Target, a MepB family protein from a Flavobacteriaceae bacterium: MNNSALFTHQTITLISALTNTHFSEITEFIIEKESQKYKACSLKLKEKQIIYRHAHTTPKKVGQFVTFWKRDTNKQTAPLSESDTFDYFIIVTEKDTNIGYFKFPKLILIEKGIISSEHKEGKRGFRVYPPWDIASNKQALNTQKWQLNYFVQSSKNQNYSND

Starting minibinder: MSEAEEARRDYRIVARILGERGAKKELIRILKSLIKELKKYKKGSLEYELLKDAIKMYMRELRK

The predicted pose of the binder on its target:
Amino acid sequence: MNNSALFTHQTITLISALTNTHFSEITEFIIEKESQKYKACSLKLKEKQIIYRHAHTTPKKVGQFVTFWKRDTNKQTAPLSESDTFDYFIIVTEKDTNIGYFKFPKLILIEKGIISSEHKEGKRGFRVYPPWDIASNKQALNTQKWQLNYFVQSSKNQNYSND
Amino acid sequence: MSEAEEARRDYRIVARILGERGAKKELIRILKSLIKELKKYKKGSLEYELLKDAIKMYMRELRK
């Protein structure tokens, strides 16, 4: 990202609006070197360490794709692991006029095999299924069901956000 | 996606959440911060010119 000041101010403002938090609650903001098409950054929101991404629609598939990987010491891509420090993975989704985000605690990502554990290698990317995406196969439906427990619709729900 | 297109998308998302008045208020806050940061860079440098272009783009969006 050639203009880090622009990216920083835009992203902090967007996160503040999405999560309904004051922008001063966002600290330790770091632009990631890679995965920038997914608006990749990390931050603290209050006292919680956040990994942040925007997911993207892709042709021919329901759901939205997001990358979630790091470089290892050999400069190869690798899934994140249990030993990586963060509290939540926030993934923003948008389609038409719908917007919202998933807030996945680290534990569910381990449980679902997205993060590497002793027992299995994690993933370098995966699909999320916000409520407006109509999953049509059994695997996608099962995935959507558990993911929606962590979904927050960022539409206005208070009267003072409308005129 | 260019930086301008990304910024317009982000602004539209903020406007959907906060309303047009709320989004303009945030856009003004961003503009003030960018102008303040512009003073940190040498005129004519790459960083200065990129930031100046970002300020111009945000001012166009504000006029809408």

All structures and effects described here were computed predictions, and none was confirmed by experiment.

## Mutant 1: I17Y

I17Y caused a large predicted loss. Ile17, on binder helix 1, had rested against target Ala17, Leu18 and Ser154, whereas the mutant could not be placed reliably on the target. This largely nonpolar site may not have accommodated a bulky ring with a polar tip. The starting design remained the template, the best design so far and the basis of the next mutant.

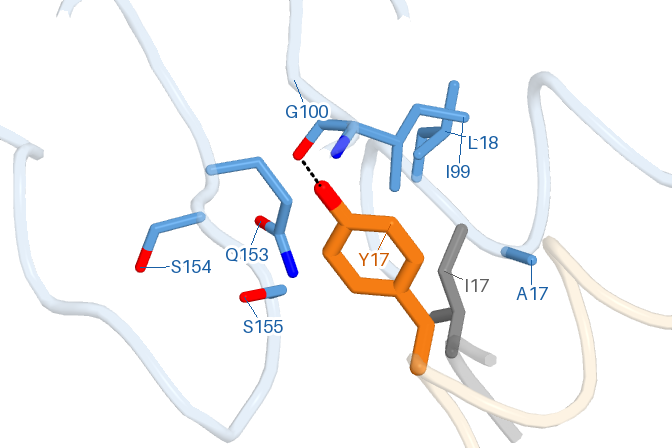
I17Y near target Ala17, Leu18, Ile99 and Ser154, with the old side chain in gray, the new one in orange and target residues in blue. The close-ups each come from a single predicted structure, whose polar contacts are dashed; the text goes by what most predictions agree on, which may be fewer bonds.

## Mutant 2: I13L

With I13L, predicted binding was essentially unchanged. Ile13 in helix 1 had touched target Leu14, Glu94 and Ile99, and leucine kept the two hydrophobic partners, which probably explained the tolerance. Binder Arg21 lost its salt bridge to target Asp163 at no evident net cost. The substitution was not kept.

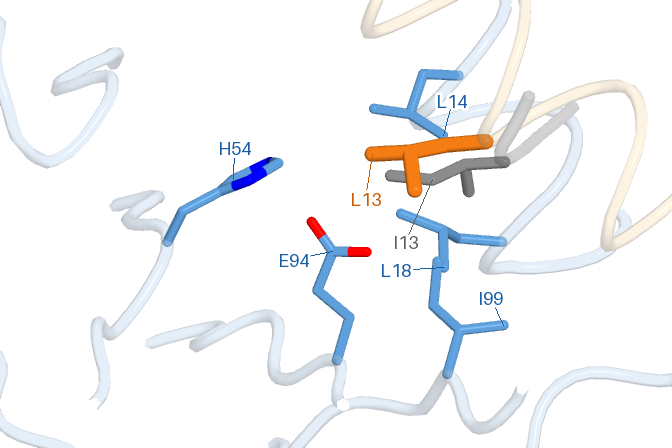
I13L beside target Leu14, Glu94 and Ile99.

## Mutant 3: I17V

The predicted effect of I17V was strongly negative, and no dependable binding arrangement emerged. Valine retains the branching of isoleucine but is one carbon shorter, so it may have underfilled the site at target Ala17, Leu18 and Ser154. Together with I17Y, this suggested a narrow size requirement, and the template kept Ile17.

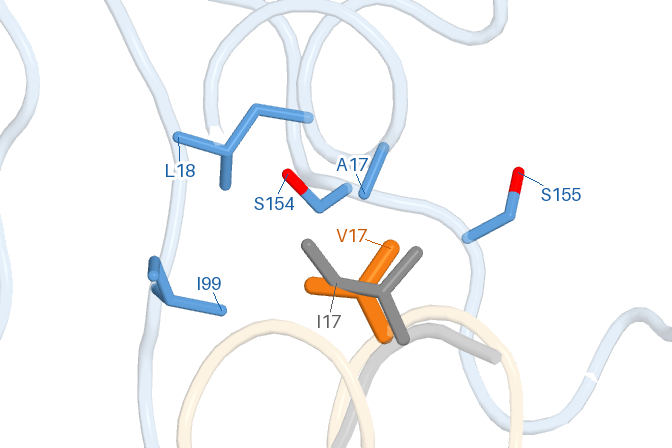
I17V with target Ala17, Leu18, Ile99 and Ser154.

## Mutant 4: L27F and I30T

Together, L27F and I30T in helix 2 gave a predicted gain. Ile30 had lain against target His9 and Thr13; threonine preserved the His9 contact and formed a hydrogen bond with Thr13. Neither residue at binder position 27 touched the target consistently. The new bond was a plausible cause, although the substitutions were not tested separately. Both were carried forward.

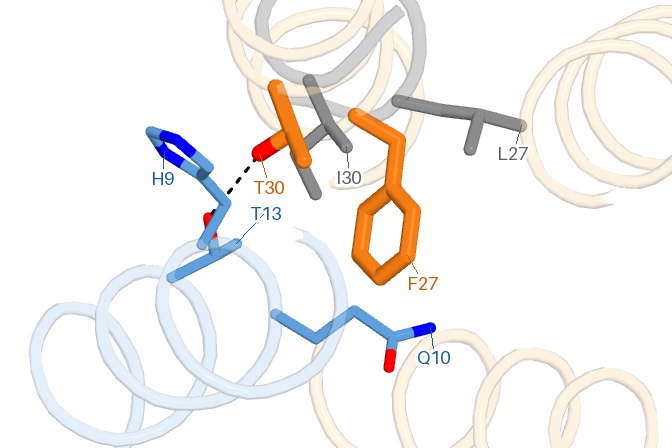
I30T and L27F near target His9, Gln10 and Thr13.

## Mutant 5: D10L

D10L made predicted binding stronger. Asp10 in helix 1 had formed a salt bridge with target Lys39, while leucine instead packed against target Gln10, Thr13 and Leu14. The binder shifted, bringing Leu50, Leu51 and Met57 of helix 3 onto target Asn3, Ala5 and Leu6, respectively. The added packing apparently outweighed the loss of some helix 1 contacts, including the salt bridge from Arg16 to target Glu94. This mutant became the template.

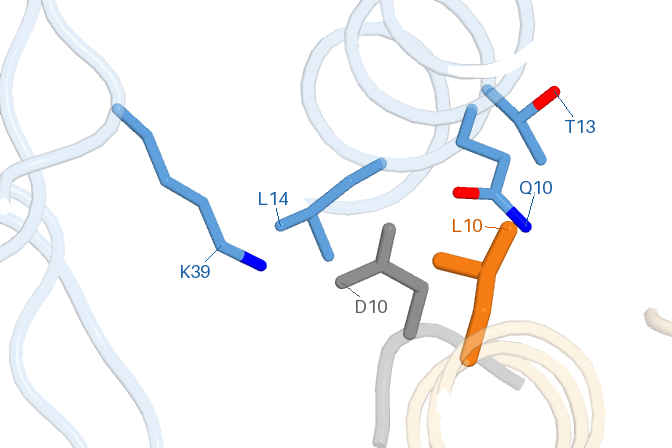
D10L among target Gln10, Thr13, Leu14 and Lys39.

## Mutant 6: R29E

R29E produced a large predicted gain and was retained. Both side chains at this helix 2 position leaned on target Phe23, and glutamate formed no new salt bridge. Elsewhere, binder Glu26 gained a hydrogen bond to target Ser16, and binder Tyr58 exchanged contact with target Leu6 for His9. Removing the charge or bulk of arginine may have let the helix settle better, but the contacts did not clearly explain so large an effect.

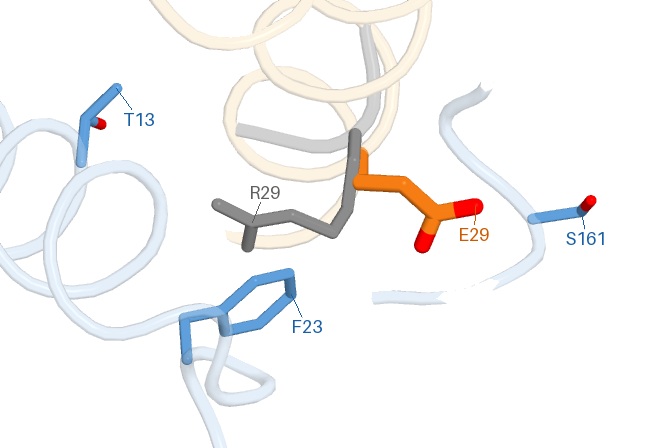
R29E with target Thr13, Phe23 and Ser161.

## Mutant 7: L50W

Predicted binding with L50W was much weaker. Leu50 in helix 3 had both touched target Asn3 and hydrogen-bonded to it through the binder backbone. Tryptophan kept only the packing, while binder Met57 lost target Leu6 and binder Tyr58 lost target His9. The large indole probably disturbed the seating of helix 3, and the template was left as it was.

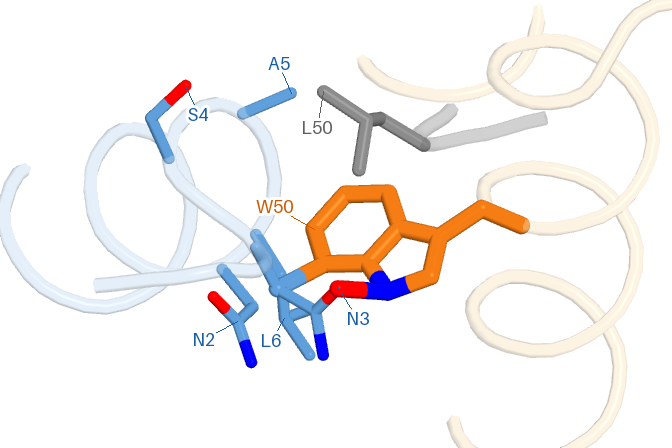
L50W beside target Asn3, Ala5 and Leu6.

## Mutant 8: T30H and D53S

The pair T30H and D53S had a negative predicted effect. In helix 2, His30 still hydrogen-bonded to target Thr13, and in helix 3, Ser53 gave up only a marginal contact with target Asn3. However, the binder moved, breaking the hydrogen bonds from its Glu37 to target His9 and from its Leu50 backbone to Asn3. The larger histidine may have forced this shift, though D53S could have contributed. Neither was adopted.

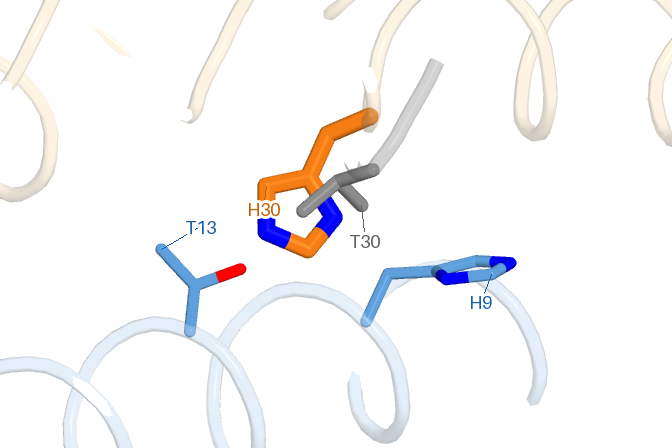
T30H next to target His9 and Thr13.

## Mutant 9: I17W and T30N

Combining I17W with T30N led to a large predicted loss. In the template, Ile17 had nestled among target Ala17, Leu18, Ile99 and Ser154, and Thr30 had bonded to target Thr13. The mutant complex was too uncertain for contacts to be assigned. Earlier results at binder position 17 made tryptophan the likelier cause, without excluding asparagine. Both were discarded.

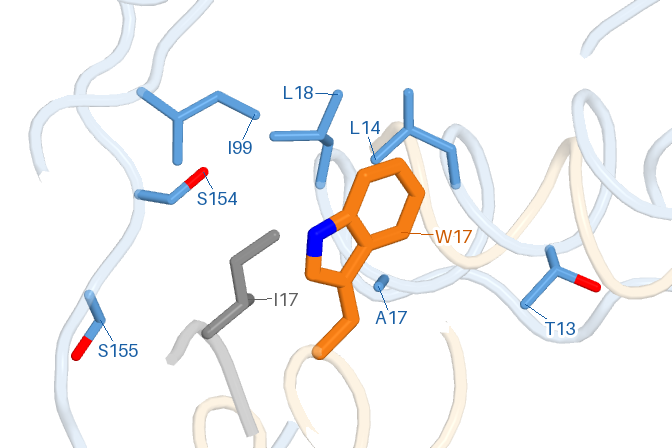
I17W laid onto the earlier design's pose, near target Ala17, Leu18, Ile99 and Ser154.

## Mutant 10: L50V and Y58F

L50V and Y58F, both in helix 3, weakened predicted binding sharply. Tyr58 had packed against target His9 and Gln10 and hydrogen-bonded to their backbone and to target Thr13. Phenylalanine, lacking the hydroxyl, only grazed Gln10. Val50 still touched target Asn3 but, like tryptophan before it, lost the backbone hydrogen bond. Either substitution could have loosened the helix, and neither was kept.

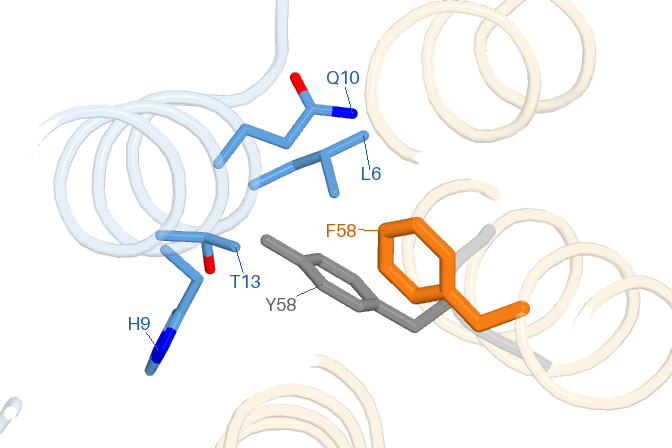
Y58F with target Leu6, His9, Gln10 and Thr13.

## Mutant 11: E26L and L34I

For E26L with L34I, the predicted effect was positive. In helix 2, position 26 traded hydrogen bonds to target Ser16 and Tyr160 for packing against target Thr13 and Phe23, while position 34 contacted target His9 before and after. Nonpolar cover beside Phe23 may have been worth more than the polar bonds, but the contribution of each substitution was unresolved. Both entered the template.

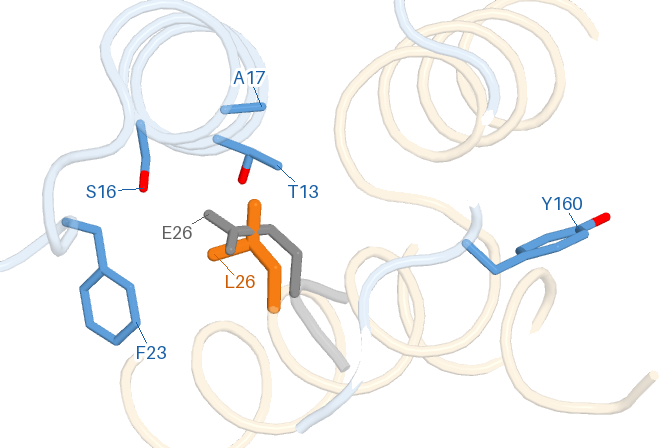
E26L among target Thr13, Ser16, Phe23 and Tyr160.

## Mutant 12: G19L and L51E

G19L and L51E were together neutral in the prediction. Binder position 19, in a loop, made no lasting target contact with either residue. Leu51 in helix 3 had rested on target Ala5, whereas glutamate only brushed target Leu6 and His9. The binder repositioned, and new hydrogen bonds from its Ala7 backbone to target Gln10 and its Tyr11 to His9 perhaps offset lost packing on target Thr13. The template was unchanged.

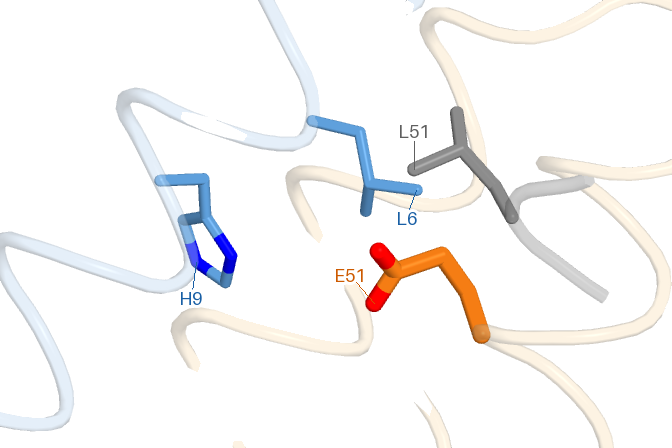
L51E near target Leu6 and His9, with the old binder laid onto the new pose.

## Mutant 13: E29Q

E29Q left predicted binding about the same. Glutamine lay against target Phe23 as glutamate had, so a negative charge appeared unnecessary here. The earlier gain from R29E therefore more likely came from removing arginine. The template retained Glu29.

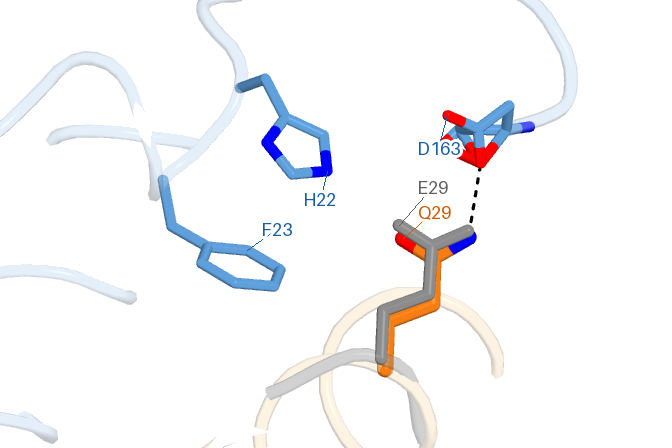
E29Q beside target His22, Phe23 and Asp163.

## Mutant 14: R9K and E20R

R9K with E20R resulted in a predicted loss. Arg9 in helix 1 had formed a salt bridge with target Glu94, despite lying near the like charge of target Lys39. The shorter lysine scarcely reached Glu94. Position 20 in helix 2 had no stable target contact in either form, making the lost bridge the more direct explanation, although an effect of the charge reversal remained possible. The pair was dropped.

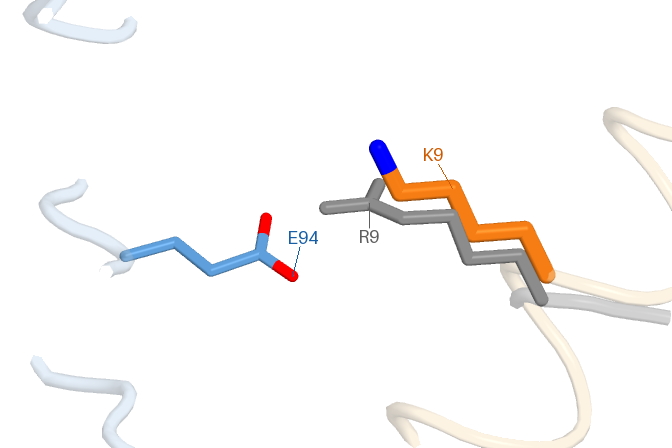
R9K and target Glu94.

## Mutant 15: L26M

With L26M, predicted binding was weaker. Methionine preserved the contacts of leucine with target Thr13 and Phe23 and also reached target Ser16, Ala17 and Tyr160, so the contacts alone did not explain the result. Ordering a more flexible side chain may have cost more than the wider reach returned. Leu26 stayed in the template.

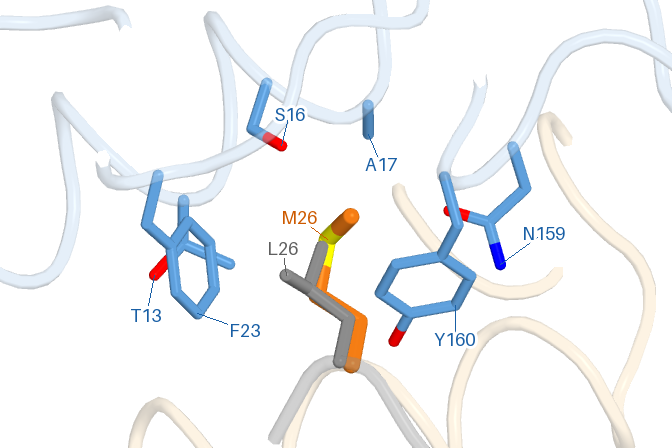
L26M with target Thr13, Ser16, Ala17, Phe23 and Tyr160.

## Mutant 16: E29R and I34F

E29R and I34F together had a strongly negative predicted effect. Binder Glu29 and Ile34 had contacted target Phe23 and His9, respectively, but the mutant yielded no trustworthy complex. Restoring arginine reversed an earlier favorable substitution, and phenylalanine may also have crowded His9. Their effects could not be separated, and neither was carried forward.

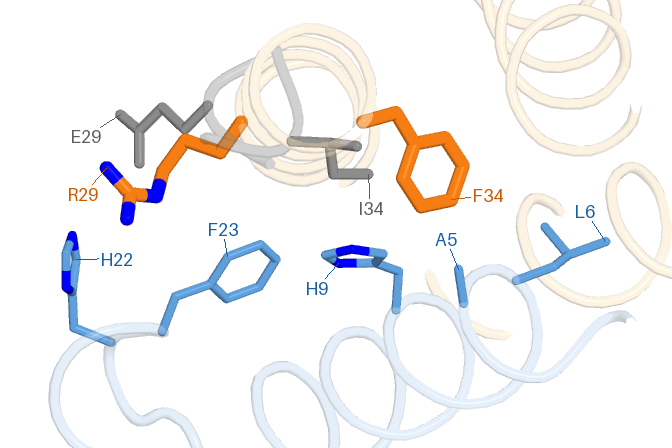
E29R and I34F near target Leu6, His9, His22 and Phe23.

## Mutant 17: A7V

A7V brought no appreciable predicted change. Ala7 in helix 1 had made only glancing contact with target Gln10, while valine packed against both Gln10 and target Leu6. Binder Tyr58 meanwhile lost its packing on target His9, which may have cancelled any benefit. Alanine was retained.

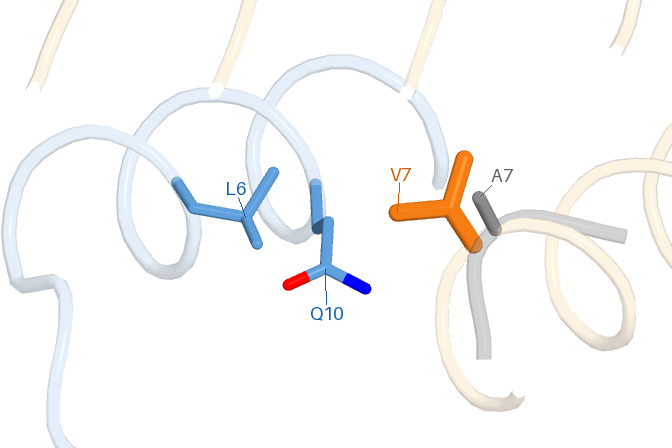
A7V beside target Leu6 and Gln10.

## Mutant 18: E37Q

The predicted effect of E37Q was neutral. Glutamate and glutamine at this helix 2 position each hydrogen-bonded to target His9, suggesting that the interaction did not depend on charge. The substitution was not adopted.

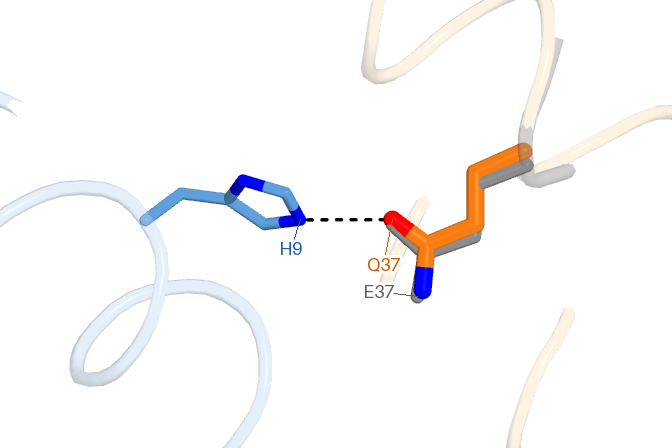
E37Q and target His9.

## Final design and predicted preferences

The best design was mutant 11, which carried D10L, E26L, L27F, R29E, I30T and L34I. Its interface was modelled with confidence, and its predicted binding was much stronger than that of the starting design.

Final sequence: MSEAEEARRLYRIVARILGERGAKKLFIETLKSIIKELKKYKKGSLEYELLKDAIKMYMRELRK

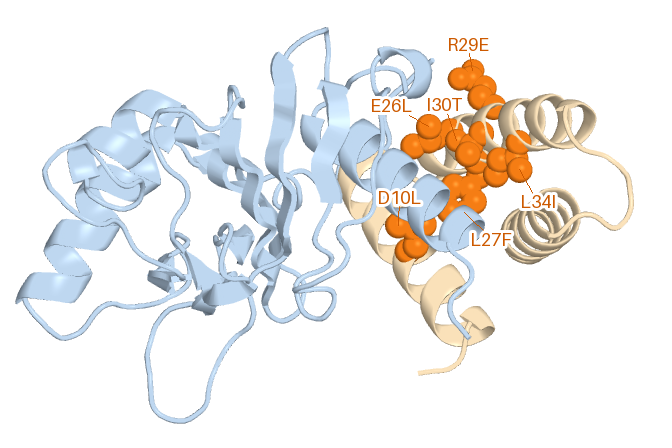
The final complex, with the target in pale blue, the binder in pale orange and side chains that differ from the start as orange spheres.

The predictions favored well-fitted aliphatic side chains over the target surface formed by Thr13, Leu14, Ala17, Leu18 and Phe23. On the binder, this meant leucine rather than aspartate at position 10, isoleucine at 17, and leucine rather than methionine at 26. Binder Phe27 also reached target Thr13 in the final model and Ile34 lay against target His9, though neither was tested alone.

Polar anchors were favored around this packing: binder Arg9 with target Glu94, binder Tyr58 with target His9, Gln10 and Thr13, and the binder Leu50 backbone with target Asn3. Glutamate and glutamine served about equally at binder positions 29 and 37.

The predictions disfavored valine or tyrosine at binder position 17, arginine at 29 and tryptophan at 50. Binder Lys9, Trp17, His30, Asn30, Phe34, Val50 and Phe58 were also suspect, but only from paired substitutions. Additional contacts alone did not ensure a predicted gain; the target appeared to prefer side chains that fitted closely and left the polar anchors in place.